The target is the bacterial protein Plasmid stabilization system.

Target sequence: MRLDRTPHFLRAYNKAPKQIQAAFDKQVALLLENLHHPSLRAKKYGVAGDVWQARINDDWRFYFKIAGDVYRMEEIKKHPKK

Starting nanobody, numbered sequentially along the chain: QLQLVESGGGLVQPGGSLRLSCEASGFPVSTSITYWYRQAPGKQRELVAFINSNGQTYYADSVKGRFTISRDNAKNTVYLQMNSLRPEDTAIYYCVTLVFFGYTARRYWGKGTPVTVSS

Backbone model:
Amino acid sequence: MRLDRTPHFLRAYNKAPKQIQAAFDKQVALLLENLHHPSLRAKKYGVAGDVWQARINDDWRFYFKIAGDVYRMEEIKKHPKK
Amino acid sequence: QLQLVESGGGLVQPGGSLRLSCEASGFPVSTSITYWYRQAPGKQRELVAFINSNGQTYYADSVKGRFTISRDNAKNTVYLQMNSLRPEDTAIYYCVTLVFFGYTARRYWGKGTPVTVSS
Repeated sequence: MRLDRTPHFLRAYNKAPKQIQAAFDKQVALLLENLHHPSLRAKKYGVAGDVWQARINDDWRFYFKIAGDVYRMEEIKKHPKK
Repeated sequence: QLQLVESGGGLVQPGGSLRLSCEASGFPVSTSITYWYRQAPGKQRELVAFINSNGQTYYADSVKGRFTISRDNAKNTVYLQMNSLRPEDTAIYYCVTLVFFGYTARRYWGKGTPVTVSS
């Protein structure tokens, strides 16, 4: 699997706290090894079902699409606590 | 050509130390993310540590306080200092770099360097 990052994602990543950038870098390493790694809690997200959501930590999520052998990073943002 | 060459592995007694090196060619380590993975016989490969382009580091719980990752940009080399080694640290250690080409990133793997910790 390869990794793409959209311009929007790059802006969101660079605005995120440095600790979140490092936590995302860990999670993308897990994703590239195994989409189903338990730490990711990766699941289909949204109405159309073509976007995936995965966990960075309790507060932060990232969002991606799968196109062939590419994970395309779309968004990283803080998620409200449940 | 993009290449990663690991070195510094070997046989060491429990409690000993080794320093692994990962020398990169064809791209700067300063703008990539460099990971150390390890794989013991019969086990799944596991993430040990990484250093990102901002110099931030990560350590797996099993190695925290014993292993230190660092980067020398002038030598284009990433190091893994391994102290207080235990038999369960026995594995082949792989240097893996995520290199960015604009919006696309690709992973490059070294050949691995074996580490054996035994009496």

All structures and binding effects here are model predictions, and experiments might show otherwise.

## Mutant 1

The binder first receives p.Phe50Lys in CDR2 and p.Ala105Phe in CDR3. Phe50 rests against the target's helical Ala22, Asp25 and Lys26, while the binder's Ala105 touches target Leu3 and hydrogen-bonds with it, backbone to backbone. Predicted affinity after these replacements is greatly reduced. The mutant cannot be placed reliably on the target, so contacts offer no explanation.

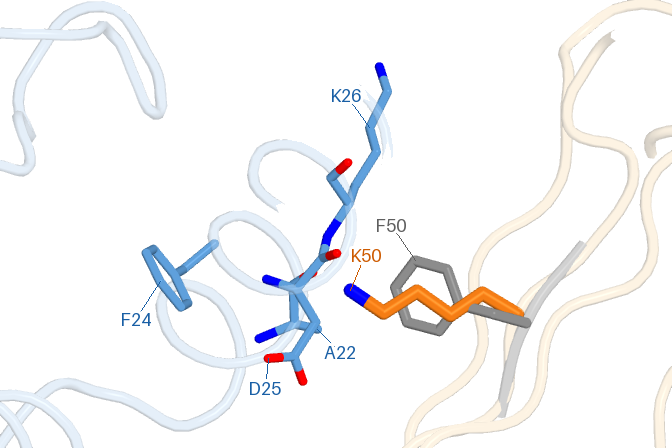
Replacement p.Phe50Lys, overlaid on the earlier pose, with the old side chain gray, the new orange, and target Ala22, Phe24, Asp25 and Lys26 blue. These views use one predicted model apiece and draw its polar contacts as dashes; the text counts only contacts that most of the models share.

## Mutant 2

Here p.Phe50Gln, facing the same helix, accompanies p.Arg107Lys. The binder's Arg107 touches target Leu32, hydrogen-bonds to its backbone and forms a salt bridge with target Glu33. The computed result is a large loss of binding. Gln50 bonds to the backbone of target Ala22 but leaves Asp25, and Lys107 bonds to that of target Ala29 without the salt bridge. Poorer packing or the missing charge pair could be responsible.

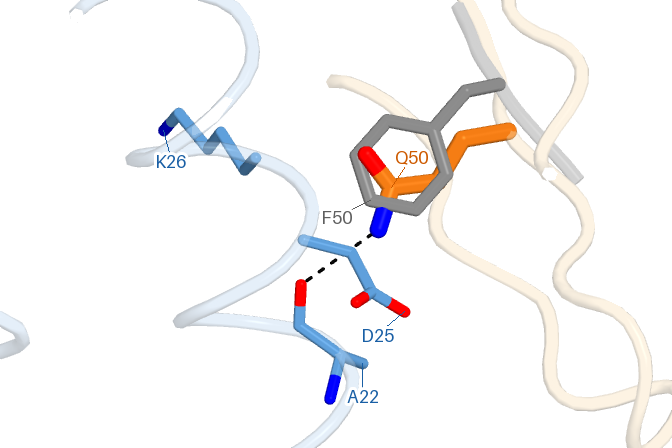
Replacement p.Phe50Gln beside target Ala22, Asp25 and Lys26.

## Mutant 3

Replacements p.Tyr103Gln and p.Ala105Gly shrink CDR3 side chains. Tyr103 lies against target Arg5, Pro7 and Leu10, and Ala105 against target Leu3. Modelled binding improves, and this mutant becomes the parent sequence. Gln103 and Gly105 pack less but retain their backbone hydrogen bonds to target Arg5 and Leu3, while the binder's Phe100 and Thr104 gain contact with target Leu3 and Arg2, respectively. A slimmer loop may settle better along the target's strand.

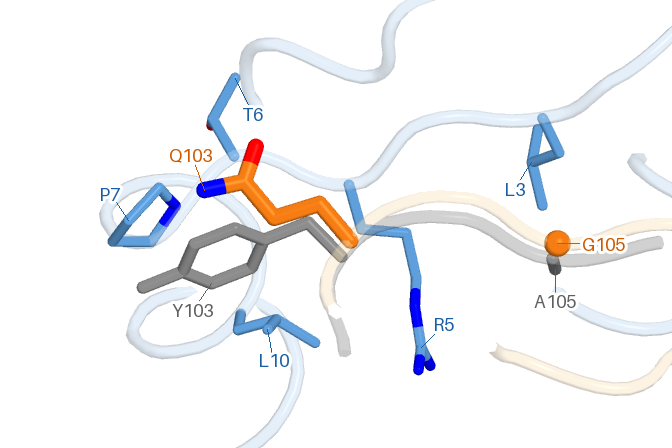
Replacements p.Tyr103Gln and p.Ala105Gly with target Leu3, Arg5, Pro7 and Leu10.

## Mutant 4

This mutant combines p.Asn52Ile and p.Gly105Leu. Asn52 in CDR2 hydrogen-bonds to target Asp25, and Gly105 pairs with the backbone of target Leu3. Binding is predicted to be far worse than that of the parent sequence. The binder shifts, placing Ile52 against target Ala22 and Lys26 and Leu105 against target Leu3, and CDR2 loses hydrogen bonds to target Lys18, Gln21 and Asp25. Removing a polar anchor may explain this, although added bulk in CDR3 could contribute.

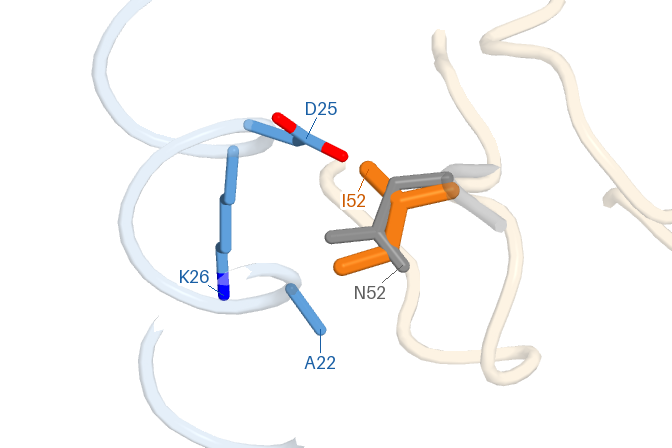
Replacement p.Asn52Ile near target Ala22, Asp25 and Lys26, with the old binder overlaid on the new pose.

## Mutant 5

Next come p.Thr104Ala and p.Gly105Asn. Thr104 touches target Arg2 and hydrogen-bonds to target Asp4, beside the glycine's backbone pairing. Expected affinity for the target is reduced. Ala104 only grazes the strand, Asn105 adds a hydrogen bond to target Arg5, and the binder's Phe100 loses target Leu3. The new bond apparently cannot offset the lost contacts.

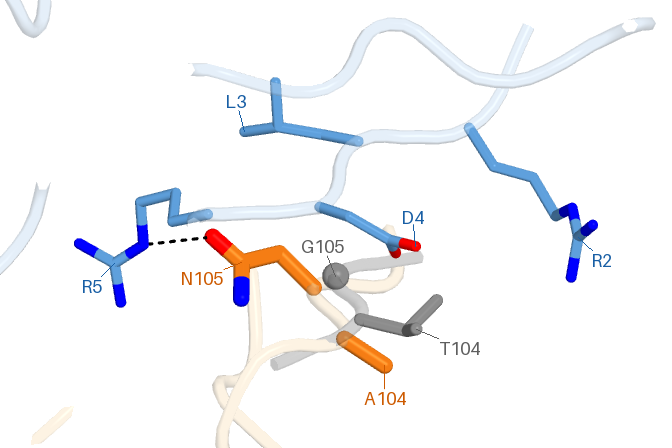
Replacements p.Thr104Ala and p.Gly105Asn along target Arg2, Leu3, Asp4 and Arg5.

## Mutant 6

The single replacement p.Phe50Leu removes an aromatic ring lying against target Asp25 and Lys26. The prediction is a gain in binding, and the mutant becomes the parent sequence. Leu50 keeps those contacts, and the binder's Tyr35 recovers a hydrogen bond to the backbone of target Asp25. A smaller hydrophobic side chain may seat the helix more comfortably.

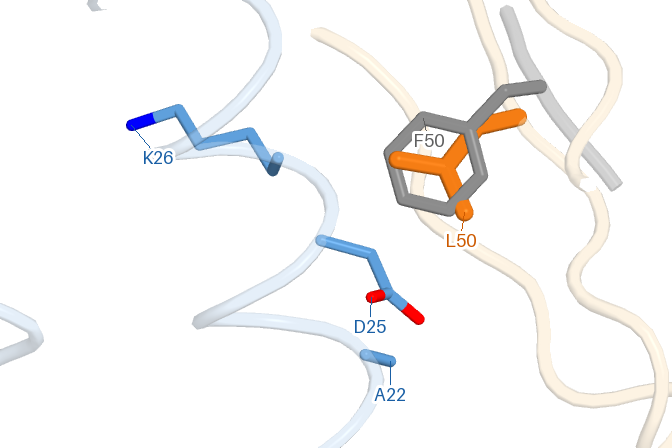
Replacement p.Phe50Leu beside target Ala22, Asp25 and Lys26.

## Mutant 7

Replacement p.Gln103Asn shortens a side chain touching target Arg5, while p.Arg106Gln removes a positive charge lying against the likewise positive target Arg2. Computed binding is essentially unchanged relative to the parent sequence, which is retained. Asn103 keeps only the backbone bond, and Gln106 scarcely reaches target Arg2. Relief of repulsion may balance the lost packing.

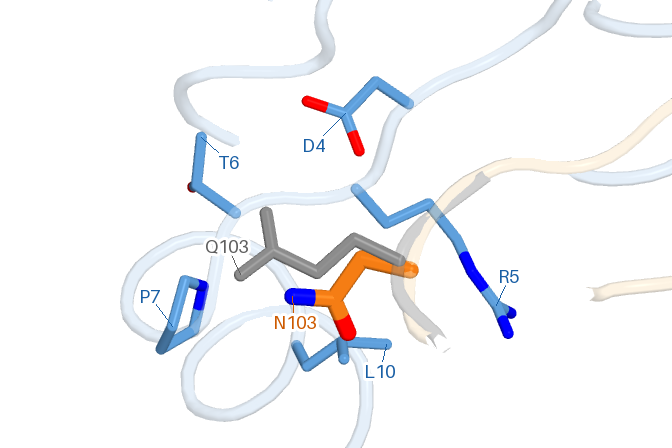
Replacement p.Gln103Asn near target Asp4, Arg5 and Pro7.

## Mutant 8

The binder now takes p.Phe100Gln and p.Gly105Trp. Phe100 covers target Leu3 and Arg5, whereas Gly105 contributes only its backbone bond. Modelled binding is worse than that of the parent sequence. Gln100 makes no lasting contact, and Trp105 takes over the surface of target Leu3 and Arg5. A ring supplied from this position seems an inadequate substitute.

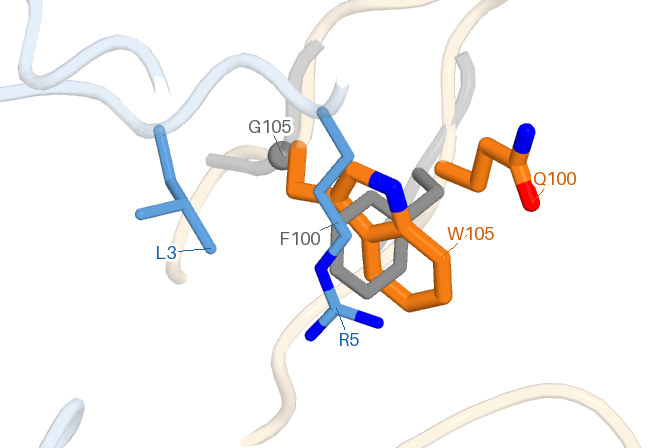
Replacements p.Phe100Gln and p.Gly105Trp with target Leu3 and Arg5.

## Mutant 9

Replacement p.Ser32Ala removes a hydroxyl from a CDR1 residue that has no persistent contact with the target. Predicted affinity is about the same, and the parent sequence stands. Ala32 is equally uninvolved, which probably explains the indifference.

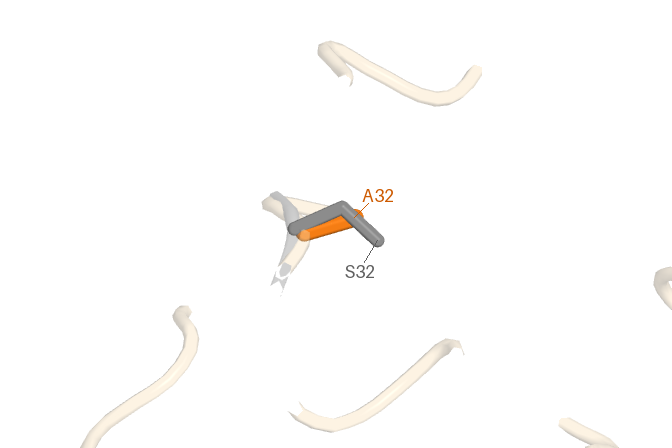
Replacement p.Ser32Ala, with no target residue near enough to draw.

## Mutant 10

With p.Phe100Leu, an aliphatic side chain replaces the ring over target Leu3 and Arg5. The computed effect on binding is a loss. Leu100 still touches target Arg5 but no longer Leu3, suggesting that this position needs reach as well as hydrophobicity.

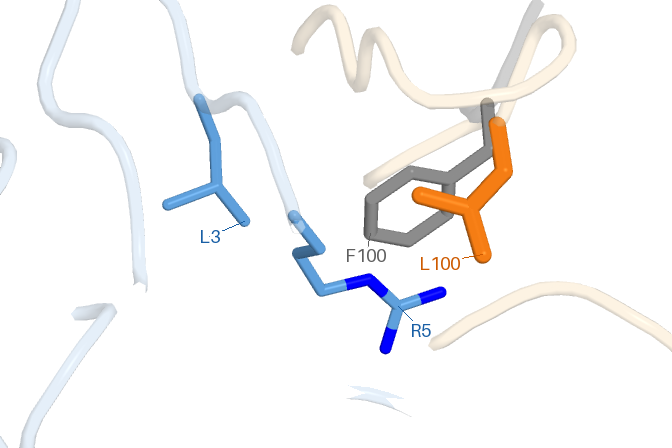
Replacement p.Phe100Leu beside target Leu3 and Arg5.

## Mutant 11

Replacement p.Phe100Glu exchanges the same ring over target Leu3 and Arg5 for a negative charge. Predicted binding weakens sharply relative to the parent sequence. Glu100 forms a salt bridge with target Arg5, but the ring's packing disappears, as does that of the binder's Gln103. The charge pair probably cannot repay the lost nonpolar contact and the cost of stripping water from a carboxylate.

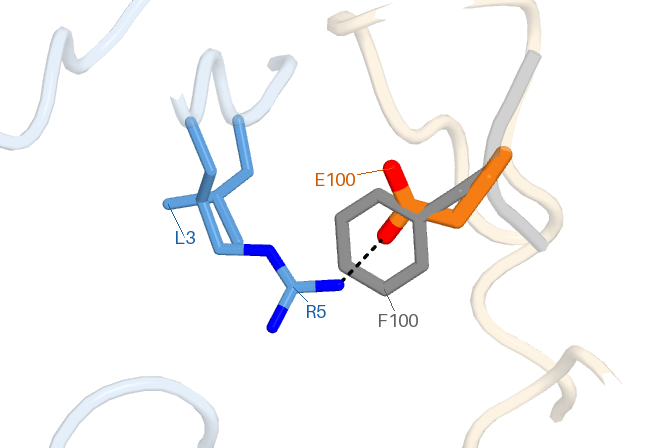
Replacement p.Phe100Glu beside target Leu3 and Arg5.

## Mutant 12

Replacements p.Arg106Gln and p.Arg107Leu remove adjacent CDR3 charges. Arg106 lies against target Arg2, while Arg107 engages target Leu32 and Glu33. Binding is expected to be better than that of the parent sequence, and both replacements are carried forward. Gln106 touches target Arg2 without repulsion, Leu107 and the binder's Leu98 meet target Leu32, and framework Trp109 reaches target Glu33. Together these changes seem to outweigh the lost salt bridge, though neither replacement is tested alone.

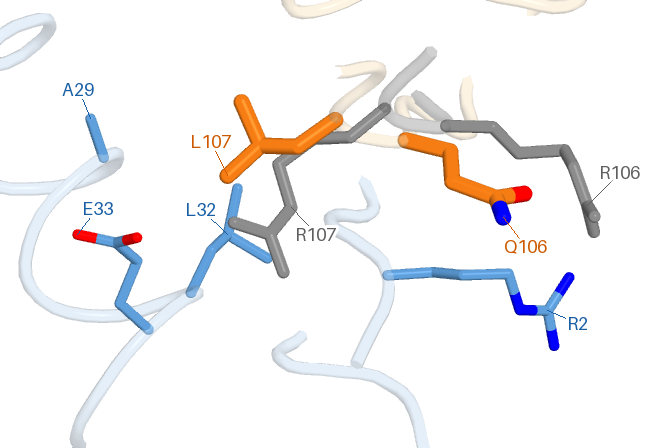
Replacements p.Arg106Gln and p.Arg107Leu with target Arg2, Ala29, Leu32 and Glu33.

## Mutant 13

Replacement p.Asn52His alters a CDR2 amide that now hydrogen-bonds to target Tyr13 and Asp25. Modelled affinity is greatly reduced. His52 keeps both partners and presses against target Asp25, while the binder's Leu98 loses target Leu32. The contacts hardly explain so large a drop, though the ring may be too bulky here.

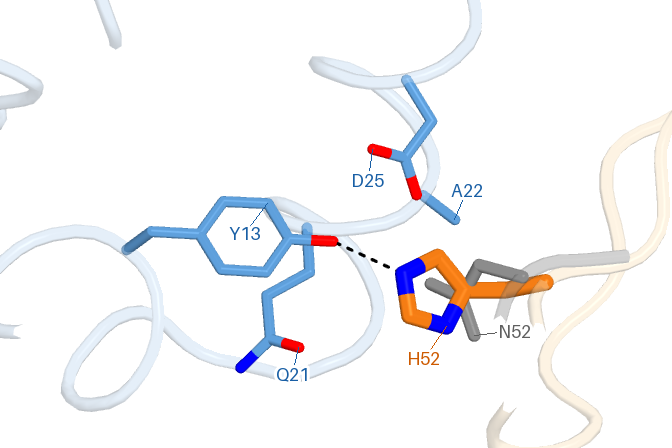
Replacement p.Asn52His among target Tyr13, Gln21, Ala22 and Asp25.

## Mutant 14

In CDR3, p.Leu98Tyr enlarges a side chain resting on target Leu32. The prediction is a large loss of binding. Tyr98 keeps that contact and hydrogen-bonds to the backbone of target Leu3, but the binder's Thr104 and Gln106 leave target Arg2. The longer side chain may wedge the loop away from the strand.

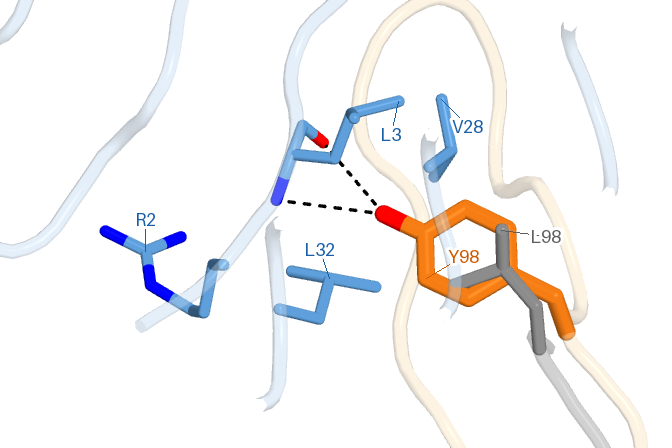
Replacement p.Leu98Tyr among target Arg2, Leu3, Val28 and Leu32.

## Mutant 15

Replacements p.Gln56Asn and p.Gln103Asn each shorten an amide side chain. Gln56 in CDR2 touches target Lys18, and Gln103 engages target Asp4 and Arg5. Computed binding is little changed, so the parent sequence is kept. Asn56 adds a hydrogen bond to target Gln21, while Asn103 retains only its backbone bond. The effects may cancel, or both may be minor.

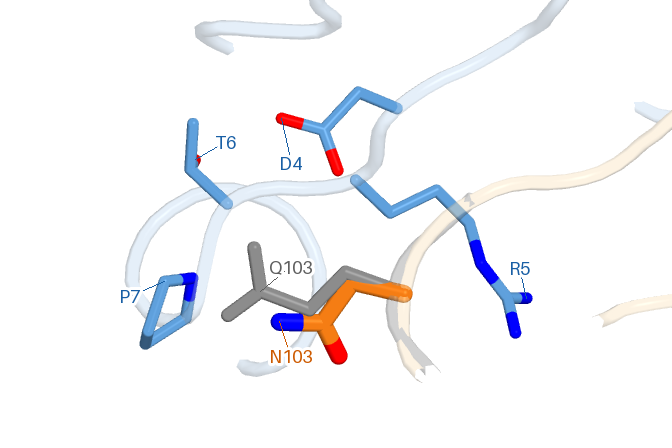
Replacement p.Gln103Asn near target Asp4, Arg5, Thr6 and Pro7.

## Mutant 16

CDR2 receives p.Asn52Ile and p.Asn54Tyr. Asn52 hydrogen-bonds to target Tyr13 and Asp25, and Asn54 to target Gln21. Predicted binding is far worse than that of the parent sequence. Ile52 lies against the helix without hydrogen bonds, and Tyr54 turns to target Asn14 and Lys18. Covering the target's Asp25 with a nonpolar group is plausibly costly, although the tyrosine may share the blame.

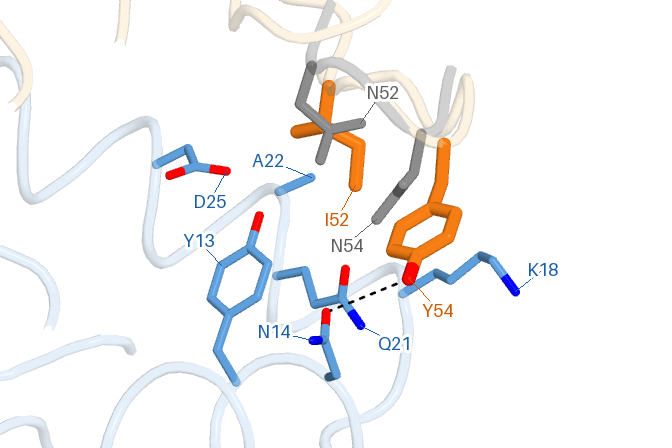
Replacements p.Asn52Ile and p.Asn54Tyr with target Tyr13, Asn14, Lys18, Gln21 and Asp25.

## Mutant 17

This mutant pairs p.Leu50Arg with p.Tyr58Gly. Both original CDR2 residues touch target Lys26, and the leucine also meets target Asp25. Expected affinity falls steeply. Arg50 bonds to the backbone of target Ala22 and stays against Lys26, while Gly58 loses contact. Like-charge repulsion and the missing aromatic ring are both plausible causes.

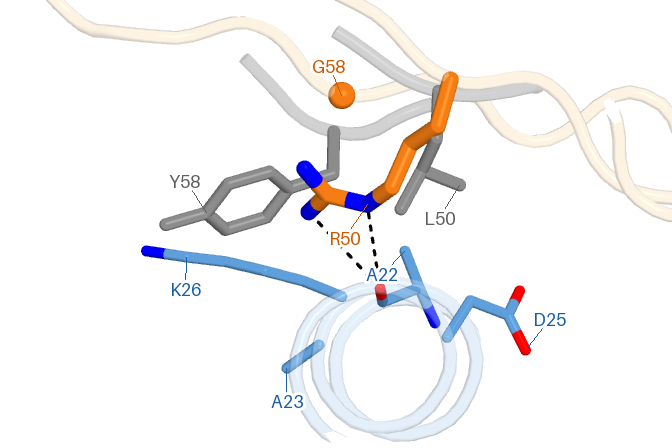
Replacements p.Leu50Arg and p.Tyr58Gly with target Ala22, Ala23, Asp25 and Lys26.

## Mutant 18

Replacements p.Gln103Tyr and p.Gly105Ala restore the starting residues where Gln103 engages target Asp4 and Arg5 and Gly105 pairs with target Leu3. The modelled result is a loss of binding. Tyr103 regains target Pro7 and Ala105 touches target Leu3, which the binder's Phe100 gives up. This mirrors mutant 3 and suggests that the smaller pair leaves room for the phenylalanine.

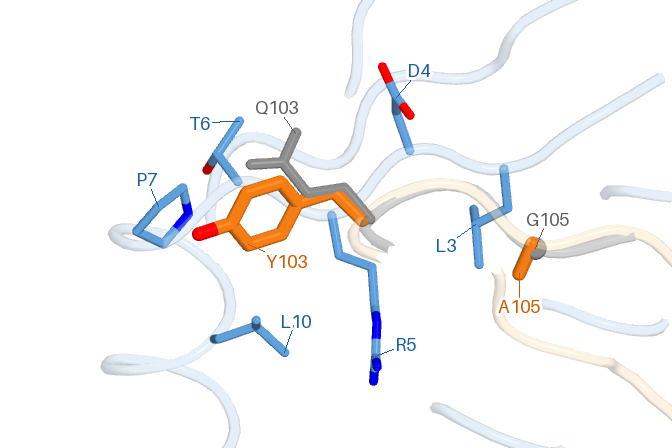
Replacements p.Gln103Tyr and p.Gly105Ala with target Leu3, Asp4, Arg5 and Pro7.

## Mutant 19

Here p.Asn54Ser shortens the hydrogen-bond partner of target Gln21, and p.Leu107Asp puts a charge where leucine meets target Leu32. Predicted binding is much weakened relative to the parent sequence. Ser54 has no stable contact, and Asp107 only brushes target Met1 and Leu32. The lost bond may matter, as may placing a carboxylate by a hydrophobic patch next to target Glu33.

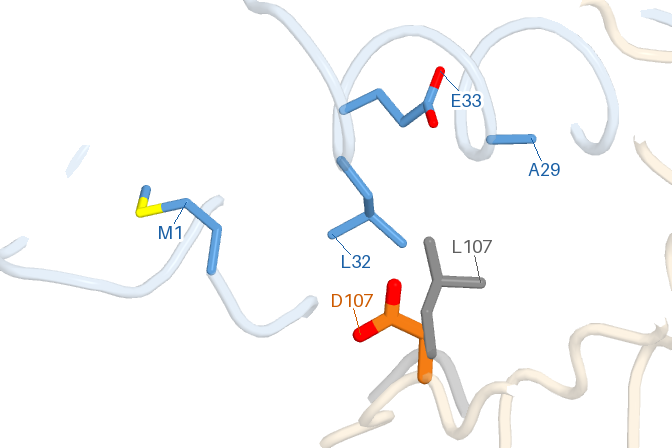
Replacement p.Leu107Asp near target Met1, Ala29, Leu32 and Glu33.

## The resulting design

The best design is mutant 12, which carries p.Phe50Leu, p.Tyr103Gln, p.Ala105Gly, p.Arg106Gln and p.Arg107Leu. Its predicted binding is far better than that of the starting nanobody, and its interface is modelled with confidence.

Final sequence: QLQLVESGGGLVQPGGSLRLSCEASGFPVSTSITYWYRQAPGKQRELVALINSNGQTYYADSVKGRFTISRDNAKNTVYLQMNSLRPEDTAIYYCVTLVFFGQTGQLYWGKGTPVTVSS

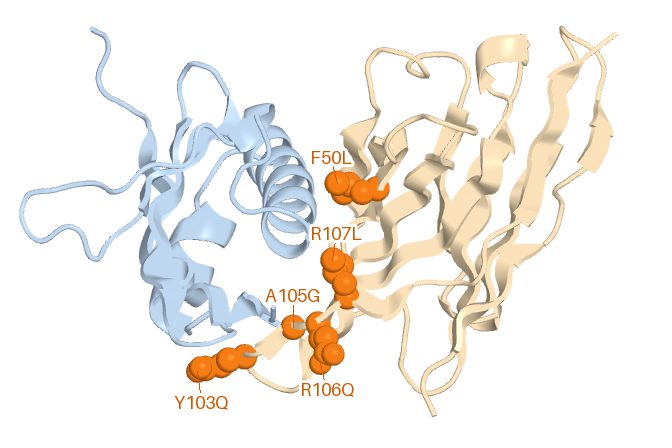
The final complex, with the target pale blue, the binder pale orange and side chains that differ from the start as orange spheres.

Along the target's helix, the predictions favor a binder with a compact hydrophobic residue at position 50, Tyr58 against target Lys26, and small amides at 52 and 54 that hydrogen-bond to target Tyr13, Asp25 and Gln21. The binder's Ile33, Tyr35, Tyr37, Leu47 and Trp109 also contact the target but are untested.

Along the target's strand, they favor backbone pairing through binder positions 103 and 105, with an amide side chain at the first and glycine at the second, and phenylalanine at 100 spanning target Leu3 and Arg5. They also favor a neutral residue at 106 beside target Arg2, and leucines at 98 and 107 around target Leu32. Only the preferences at 50, 52, 98 and 100 are supported by single replacements.

The predictions disfavor polar or charged side chains at binder positions 50 and 100, extra bulk at 52, 98 and 105, and an acidic residue at 107. A new hydrogen bond or salt bridge is not expected to help when it costs the existing packing.